Recognition of a MerR family regulator by an antibody Fv

An aspartate on one helix of the target, a bacterial MerR family transcriptional regulator, sits against the second heavy-chain loop of the starting antibody Fv. None of these binders has been made or assayed, so every structure and outcome here is computed.

Target: MKTIDLQAFLLDSRIERVVLERWIARRWVLSIDDDGQPVLTDADAARACFIRDLTRDFGVNDEGIDLVLHLVDQLHGLRRMLADVRVQLDTVSPGQRDSTG

Starting design: VH: EVQLQESGPSLVKPSQTLSLTCSVTGDSISSRSWSWIRKFPGNKLEYMGYISSKGFTGYHPSLKSRISITRDTSKNQYYLQLNSVTTEDTATYYCARGNLDYWGQGTSVTVSS VL: DIVLTQSPATLSVTPGDSVSLSCRASQSVNKYLHWYQQKSHESPRLLIKYASTLQSGIPSRFSGSGSGTDFTLSINSVETEDFGMYFCQQSYTDLFTFGGGTKLEIK

Predicted structure:
């Protein structure tokens, strides 16, 4: 997992630091607390850009952003669970389900 | 290792344009933001402005009408241009990486007739 | 524009003393406050980032604390190499600002 240069990211994304702090406080953006300060991964930065686009390009209000992020998080969680189940099924003996051909 | 080095004239006449170059080694200028800072006589530091990794700029409000920060990614250099200088622009000028973790050695510029 | 006010302007100490330098911001900068040392004829050197994180290569006698508007740089047992100027700098806004500096000098 790769952490980002936060200053470069804020300048490139045109996201103000006060806005990002608000999103972190609302738990819209996950931050890894390293020595008392936020550290963002590439995935966290992508999420922040997604929220920016929802507000700026689509005019989604705060309640809508809450809903979208909740649904996206549920979808990610379900996909992870399905991936884990698929791994378990792939490790079951071939004689139990299907002989290896 | 990241290294920054300022270059340019040490003496500029009033009303002329001050032009400085920052040469960067050990890092790509297109992957980060970069800054210009100056230190006045009397040990006061002023953040002049930045250029972002995508080329966006921001400038100190008092300088906005006469400052320009540009870059040449093929040379791994970025530049400061300050127009219409006065003796109040006499300072040591530093380039620095956007987090201000690496600084150049600084270049002393005197504005005098 | 966020103003950073450093105090005292000058601090005279004997090597071995422990000292604290103050930086006060005109509005909250959260933990986006950094400390630099500048010795004569040198460029500034980053000491502490994000209020309390020690920069790599900086001696552990340096420490930082605070958040919001009130910040402190502490030097435990000052050494002769520590004399010089100390600046705080905020990165809460895109256009950074610096404090006026504290001169640490030998008594």
């Amino acid at each position: 997992m790769k952490t980002i240069d936060l200053q470069a990211f804020l300048l490139d994304s045109r996201i103000e630091r006060v806005v990002l702090e608000r999103w972190i406080a609302r738990r819209w953006v996950l931050s890894i607390d390293d020595d008392g300060q936020p550290v963002l991964t590439d995935a966290d930065a992508a999420r922040a850009c997604f929220i920016r686009d929802l507000t700026r390009d689509f005019g989604v209000n705060d309640e809508g952003i809450d809903l979208v992020l909740h649904l996206v998080d549920q979808l990610h969680g379900l996909r992870r669970m399905l991936a884990d189940v698929r791994v378990q099924l792939d490790t079951v003996s071939p004689g139990q389900r299907d002989s290896t051909g | 290792e990241v290294q920054l080095q300022e270059s340019g004239p040490s003496l500029v006449k009033p009303s002329q344009t001050l032009s400085l170059t920052c040469s960067v080694t050990g890092d790509s200028i297109s992957s980060r933001s970069w800054s210009w800072i100056r230190k006045f006589p009397g040990n006061k530091l002023e953040y002049m402005g930045y250029i972002s990794s995508k080329g966006f700029t921001g400038y100190h409000p008092s300088l906005k009408s006469r400052i320009s920060i540009t870059r040449d990614t093929s040379k791994n250099q970025y530049y400061l241009q300050l127009n219409s200088v006065t003796t109040e622009d006499t300072a040591t000028y530093y380039c620095a990486r956007g987090n201000l973790d690496y600084w150049g050695q600084g270049t002393s510029v005197t504005v005098s007739s | 524009d966020i103003v950073l006010t450093q105090s005292p302007a000058t601090l005279s100490v004997t090597p071995g003393d422990s000292v604290s330098l103050s930086c006060r911001a005109s509005q909250s900068v959260n933990k986006y406050l950094h400390w630099y040392q500048q010795k004569s004829h040198e460029s500034p050197r980053l000491l502490i980032k994000y209020a309390s994180t020690l920069q790599s290569g900086i001696p552990s006698r340096f420490s930082g604390s605070g958040s919001g508007t009130d910040f402190t740089l502490s030097i435990n047992s000052v050494e002769t190499e520590d004399f010089g100027m100390y600046f705080c700098q905020q990165s809460y806004t895109d256009l950074f600002t610096f404090g006026g500096g504290t001169k640490l000098e030998i008594k």

Numbering runs sequentially along each chain. Antibody residues are marked heavy or light, and unmarked residues belong to the target. The aspartate is D12, which hydrogen-bonds to heavy S52, S53 and K54, while heavy Y50 rests on neighbouring L11 and heavy R32 pairs with D5. The light chain covers R17, V18 and E21 on the next helix and reaches D35 to Q37. Each step is compared with the baseline, the best design so far.

Step 1. Heavy S52V and light Y32S are made together. Heavy S52, in CDR-H2, lies against L11 and hydrogen-bonds to D12; light Y32, in CDR-L1, covers R17 and E21 and hydrogen-bonds to E21. The design ranks far worse, and no reliable pose emerges. Valine lacks the hydroxyl that suits D12 and serine lacks the ring that covers R17, so either could be responsible.

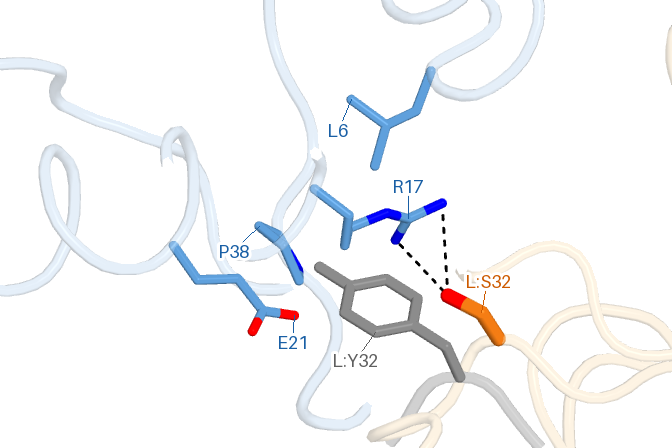
Light Y32S, with the old side chain in gray, the new one in orange, and target L6, R17, E21 and P38 in blue. Here and below, any dashes link polar atoms that lie close in one sampled model; only those that persist from model to model count as bonds in the text.

Step 2. Heavy F56N replaces a CDR-H2 ring resting on D12 and R14, and light F96H replaces a CDR-L3 ring resting on Q7. The result is a large predicted loss, with the binding position left uncertain. Both mutations exchange a nonpolar surface for a smaller, polar one, which may weaken packing, but their effects cannot be separated.

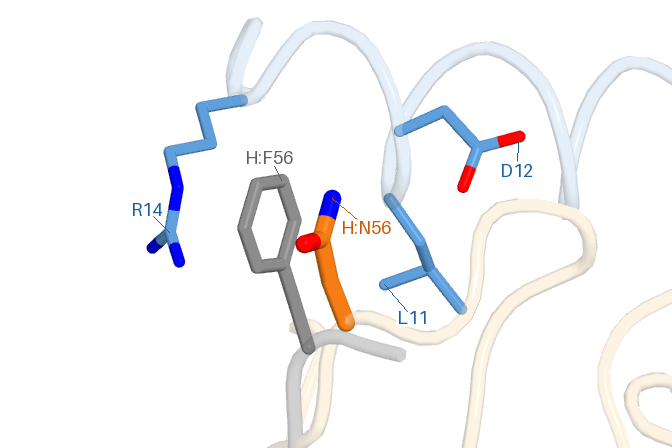
Heavy F56N beside target L11, D12 and R14.

Step 3. Heavy S53R changes a CDR-H2 serine that hydrogen-bonds to D12 through both side chain and backbone. Predicted binding is improved, and this design becomes the baseline. The arginine keeps the backbone bond, forms a salt bridge with D12 and lies against A8 and D12, so charge pairing and added surface probably both contribute. Contacts also shift elsewhere. Light K31 pairs with D35, and light Y92 gains hydrogen bonds to R17 and E21. The salt bridge from heavy R32 to D5 disappears, as do the hydrogen bonds from light Y32 to E21 and light T53 to D35.

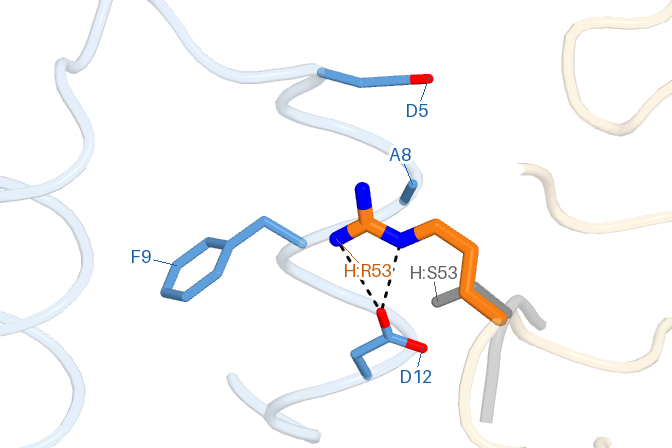
Heavy S53R with target D5, A8, F9 and D12.

Step 4. Heavy F56Y adds a hydroxyl to the ring on D12 and R14, while light D94M replaces a CDR-L3 aspartate that only grazes Q7 and L11. The modelled interaction gets stronger, and both mutations are carried forward. The tyrosine keeps the same partners, and the methionine settles against L11, R14, I15 and E16. A flexible, nonpolar chain plausibly suits leucine and isoleucine better than a carboxylate does, especially near acidic E16, although neither mutation is tried alone.

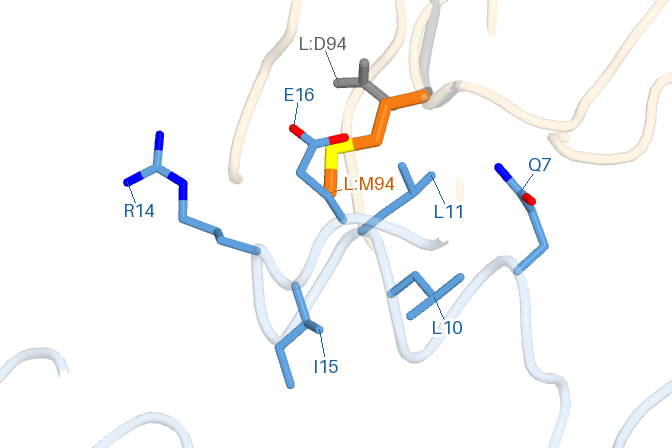
Light D94M among target Q7, L10, L11, R14, I15 and E16.

Step 5. Light F96W enlarges the ring that contacts Q7. This mutation is expected to hurt badly, and the complex can no longer be placed with confidence. Tryptophan is still aromatic, so the likely difficulty is its bulk or shape in a space that accommodates phenylalanine.

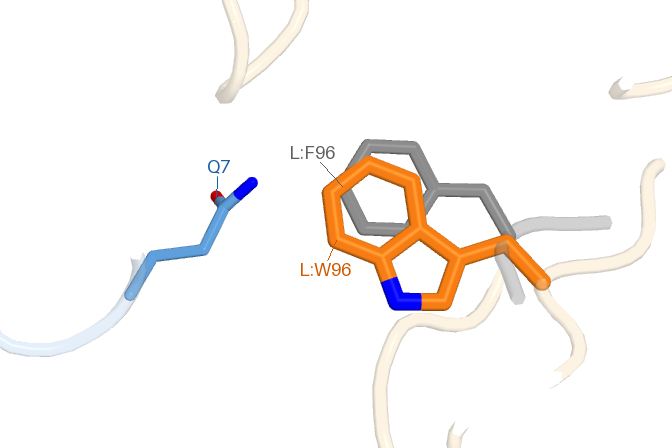
Light F96W next to target Q7.

Step 6. Heavy R53S restores the original serine in place of the arginine that lies on A8 and pairs with D12. The design ranks worse, so the arginine stays. Serine still hydrogen-bonds to D12 through side chain and backbone, but the salt bridge and the packing are gone. This supports the reading of step 3, that charge and reach add something beyond hydrogen bonding.

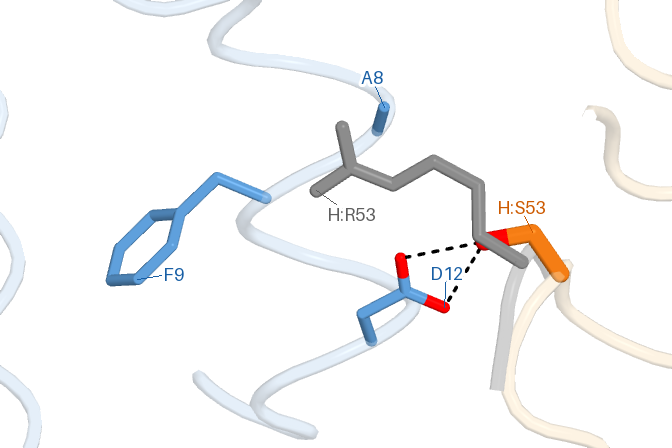
Heavy R53S with target A8, F9 and D12.

Step 7. Light T53L alters a CDR-L2 residue that now makes only glancing contact with D35. Predicted binding is essentially unchanged, and the baseline keeps threonine. Leucine likewise just brushes D35, which suggests that this position lies too near the edge of the interface for the swap to matter.

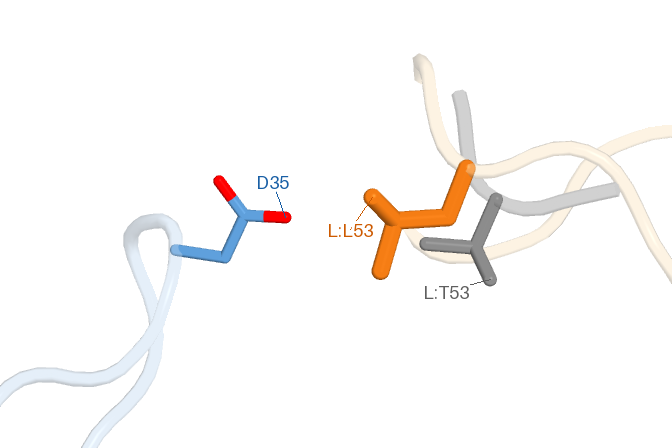
Light T53L near target D35.

Step 8. Heavy R53F puts a ring in place of the arginine on A8 and D12, and light Y50E puts an acid in place of the CDR-L2 tyrosine on Q37. Predicted binding is sharply reduced, with no dependable pose. Phenylalanine cannot pair with D12, while glutamate gives up the ring and adds negative charge in the region of D35. Either change might account for the loss.

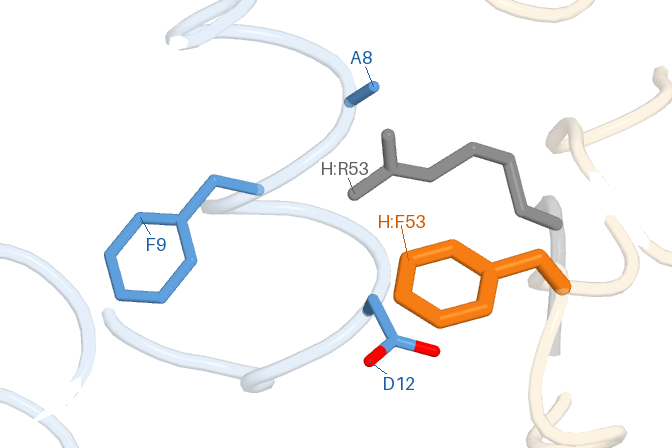
Heavy R53F with target A8, F9 and D12.

Step 9. Light Y32E and light Y50L replace the tyrosine that now covers and hydrogen-bonds to R17 and the tyrosine resting on Q37. The pair ranks far worse. Yet the glutamate stays against R17, forms a salt bridge with it and hydrogen-bonds to Q37, and the leucine still contacts Q37. Meanwhile, the backbone hydrogen bonds from light S91 and light Y92 to R17 are lost. The tyrosines may help hold R17 where CDR-L3 can meet it, an arrangement that the new charge pair apparently does not make up for.

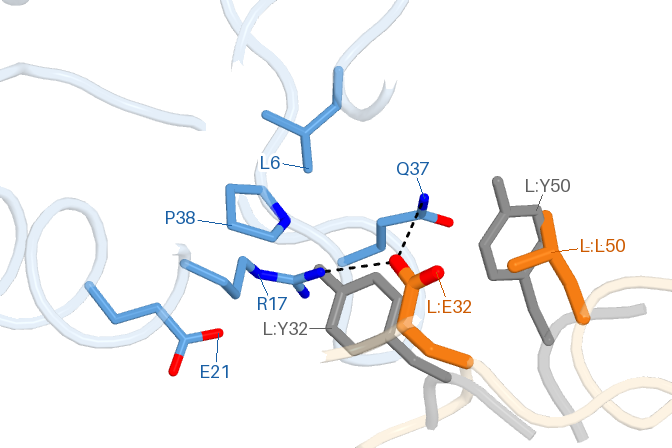
Light Y32E and light Y50L with target L6, R17, E21, Q37 and P38.

Step 10. Heavy G98N adds a side chain in CDR-H3, where glycine has no consistent contact with the target. It brings a predicted gain and joins the baseline. The asparagine hydrogen-bonds to Q7. Both side chains end in amides, which can donate and accept hydrogen bonds, so the benefit probably comes from adding a compatible partner without giving up an existing contact.

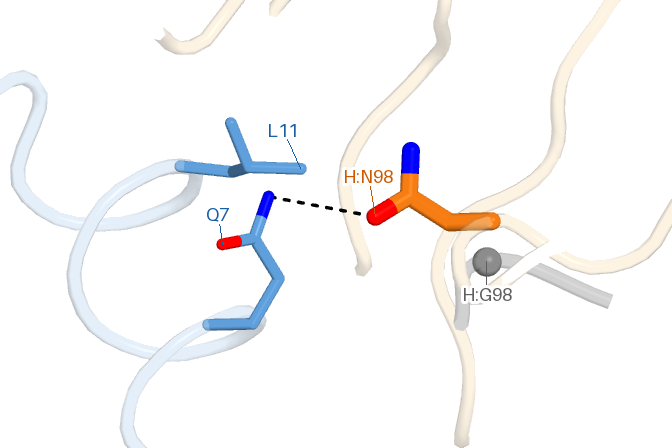
Heavy G98N with target Q7 and L11.

Step 11. Light Y92P changes a CDR-L3 tyrosine that lies across R17, V18 and E21, hydrogen-bonding to E21 and, through its backbone, to R17. The modelled interaction gets much weaker, and no well-defined pose remains. Proline removes the ring and hydroxyl and also constrains the backbone, possibly disturbing the part of the loop that meets R17.

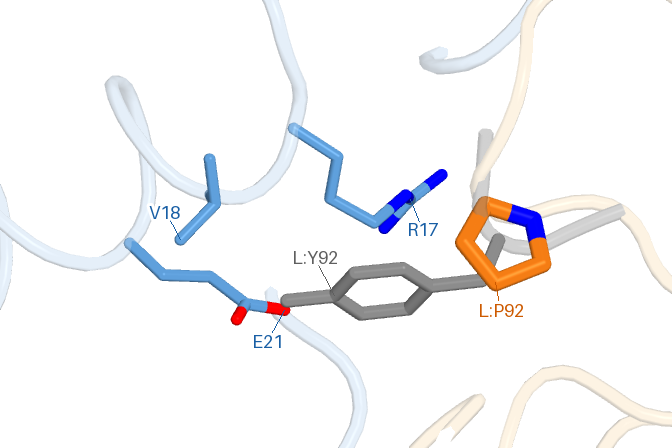
Light Y92P facing target R17, V18 and E21.

Step 12. Heavy R53D reverses the charge of the residue that rests on A8 and forms the salt bridge with D12. A large predicted loss follows, and the model finds no convincing placement. Repulsion between the new carboxylate and D12 is the likely cause. This fits the order seen at this position, with positive arginine ahead of neutral serine and negative aspartate faring poorly.

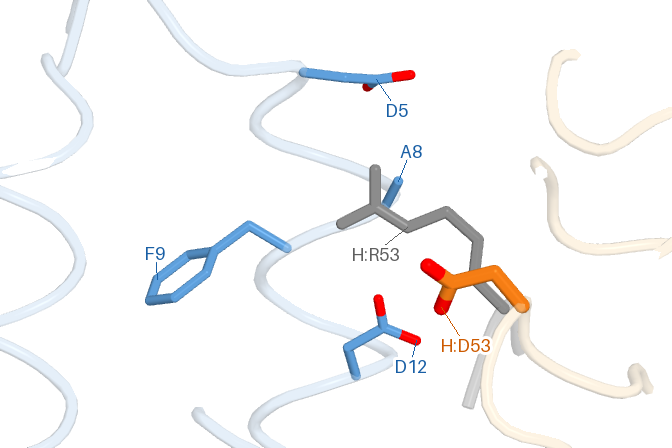
Heavy R53D, laid onto the earlier design's pose, with target D5, A8, F9 and D12.

Step 13. Heavy R53W replaces the same partner of A8 and D12, and light S91R replaces a CDR-L3 serine whose backbone hydrogen-bonds to R17. Together they are expected to hurt greatly, and the pose becomes uncertain. Tryptophan forfeits the salt bridge, while the new arginine may crowd or repel R17. Their separate contributions are unknown.

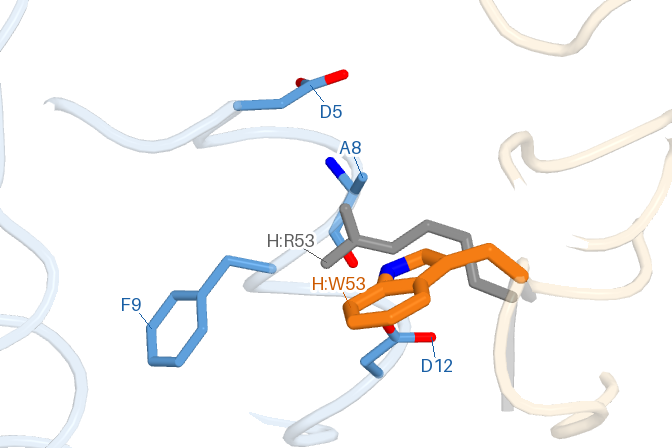
Heavy R53W, laid onto the earlier design's pose, with target D5, A8, F9 and D12.

Step 14. Light Y92D substitutes a short acid for the tyrosine spanning R17, V18 and E21. The variant ranks far worse and has no trustworthy pose. Although aspartate might attract R17, it offers little surface to V18 and could repel E21. As with proline, loss of the tyrosine's packing and hydroxyl is a plausible part of the explanation.

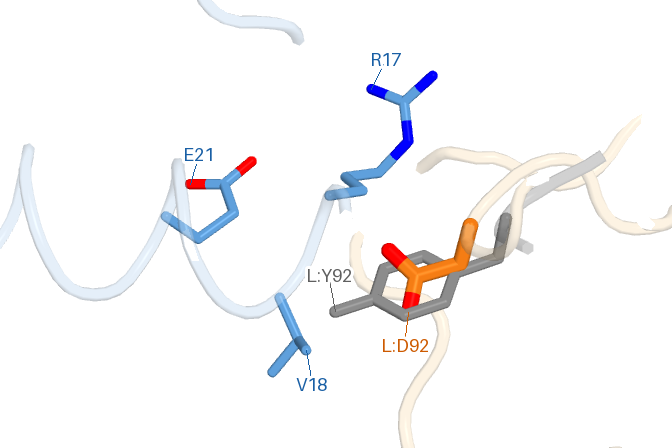
Light Y92D facing target R17, V18 and E21.

Step 15. Heavy Y50H changes the CDR-H2 ring on L11, and light Y92W changes the ring that covers R17, V18 and E21 and hydrogen-bonds to R17 and E21. Predicted binding is greatly reduced. Both new rings lie against the same target residues as before, but the tryptophan makes neither hydrogen bond. Aromatic packing alone may therefore be insufficient at light 92, though the smaller, more polar histidine on L11 could also contribute.

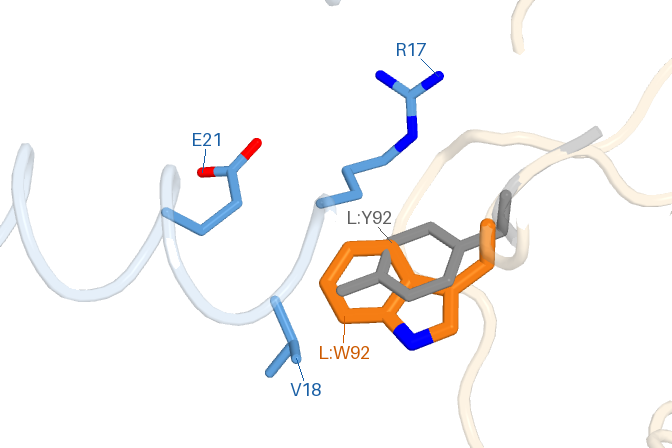
Light Y92W facing target R17, V18 and E21.

Step 16. Heavy S52D replaces the serine that touches L11 and D12 and hydrogen-bonds to D12. Heavy K54R replaces a lysine that rests on D12 and bonds to it through the backbone. The outcome is a large predicted loss, without a credible pose. An acid in place of a hydrogen-bond donor beside D12 is the likelier cause, since arginine preserves the lysine's charge, but the paired mutations leave this unproven.

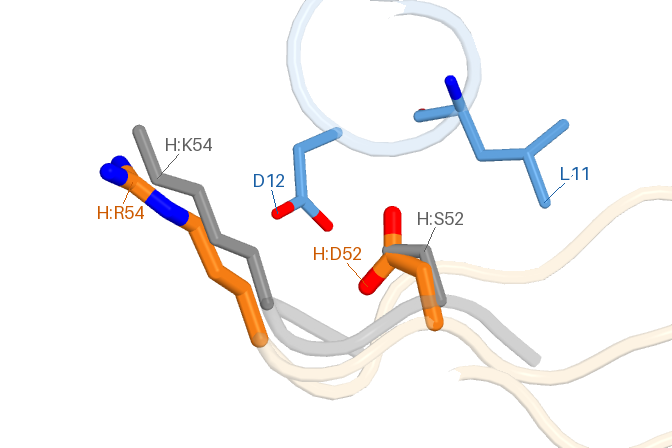
Heavy S52D and heavy K54R, laid onto the earlier design's pose, with target L11 and D12.

The best design is the baseline from step 10, carrying heavy S53R, heavy F56Y, heavy G98N and light D94M. It ranks far better than the starting design, and its interface is modelled with confidence.

Final design: VH: EVQLQESGPSLVKPSQTLSLTCSVTGDSISSRSWSWIRKFPGNKLEYMGYISRKGYTGYHPSLKSRISITRDTSKNQYYLQLNSVTTEDTATYYCARNNLDYWGQGTSVTVSS VL: DIVLTQSPATLSVTPGDSVSLSCRASQSVNKYLHWYQQKSHESPRLLIKYASTLQSGIPSRFSGSGSGTDFTLSINSVETEDFGMYFCQQSYTMLFTFGGGTKLEIK

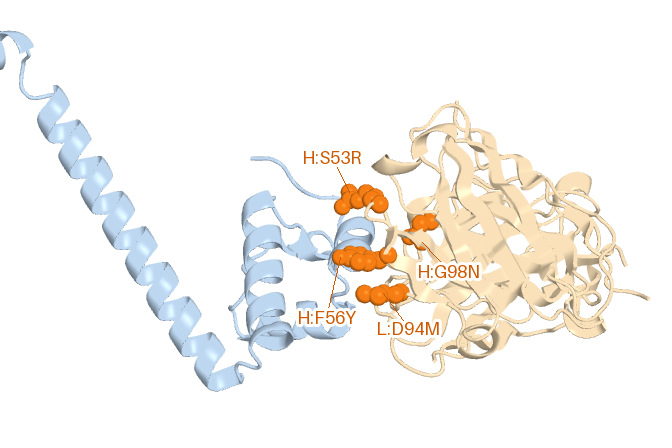
The whole final complex, with the target in pale blue, the binder in pale orange and the side chains that differ from the start as orange spheres.

The predictions favor a binder that holds D12 with CDR-H2 and R17 with the light chain. At D12, they favor arginine at heavy 53, alongside the small hydroxyl of heavy S52, the backbone of heavy K54 and a ring at heavy 56. Around R17, they favor tyrosine at light 92, which both packs and hydrogen-bonds, with the backbone bonds from light 91 and 92 intact. Designs that keep the tyrosines at light 32, light 50 and heavy 50 also rank better, though these are changed only in pairs. Q7 is best served by an amide at heavy 98 and phenylalanine at light 96, and the patch around L11 and I15 appears to suit methionine at light 94.

The predictions argue against acids beside D12, proline or aspartate at light 92, and a larger ring at light 96. They also caution against gaining a salt bridge to R17 at the expense of the tyrosines and backbone hydrogen bonds around it.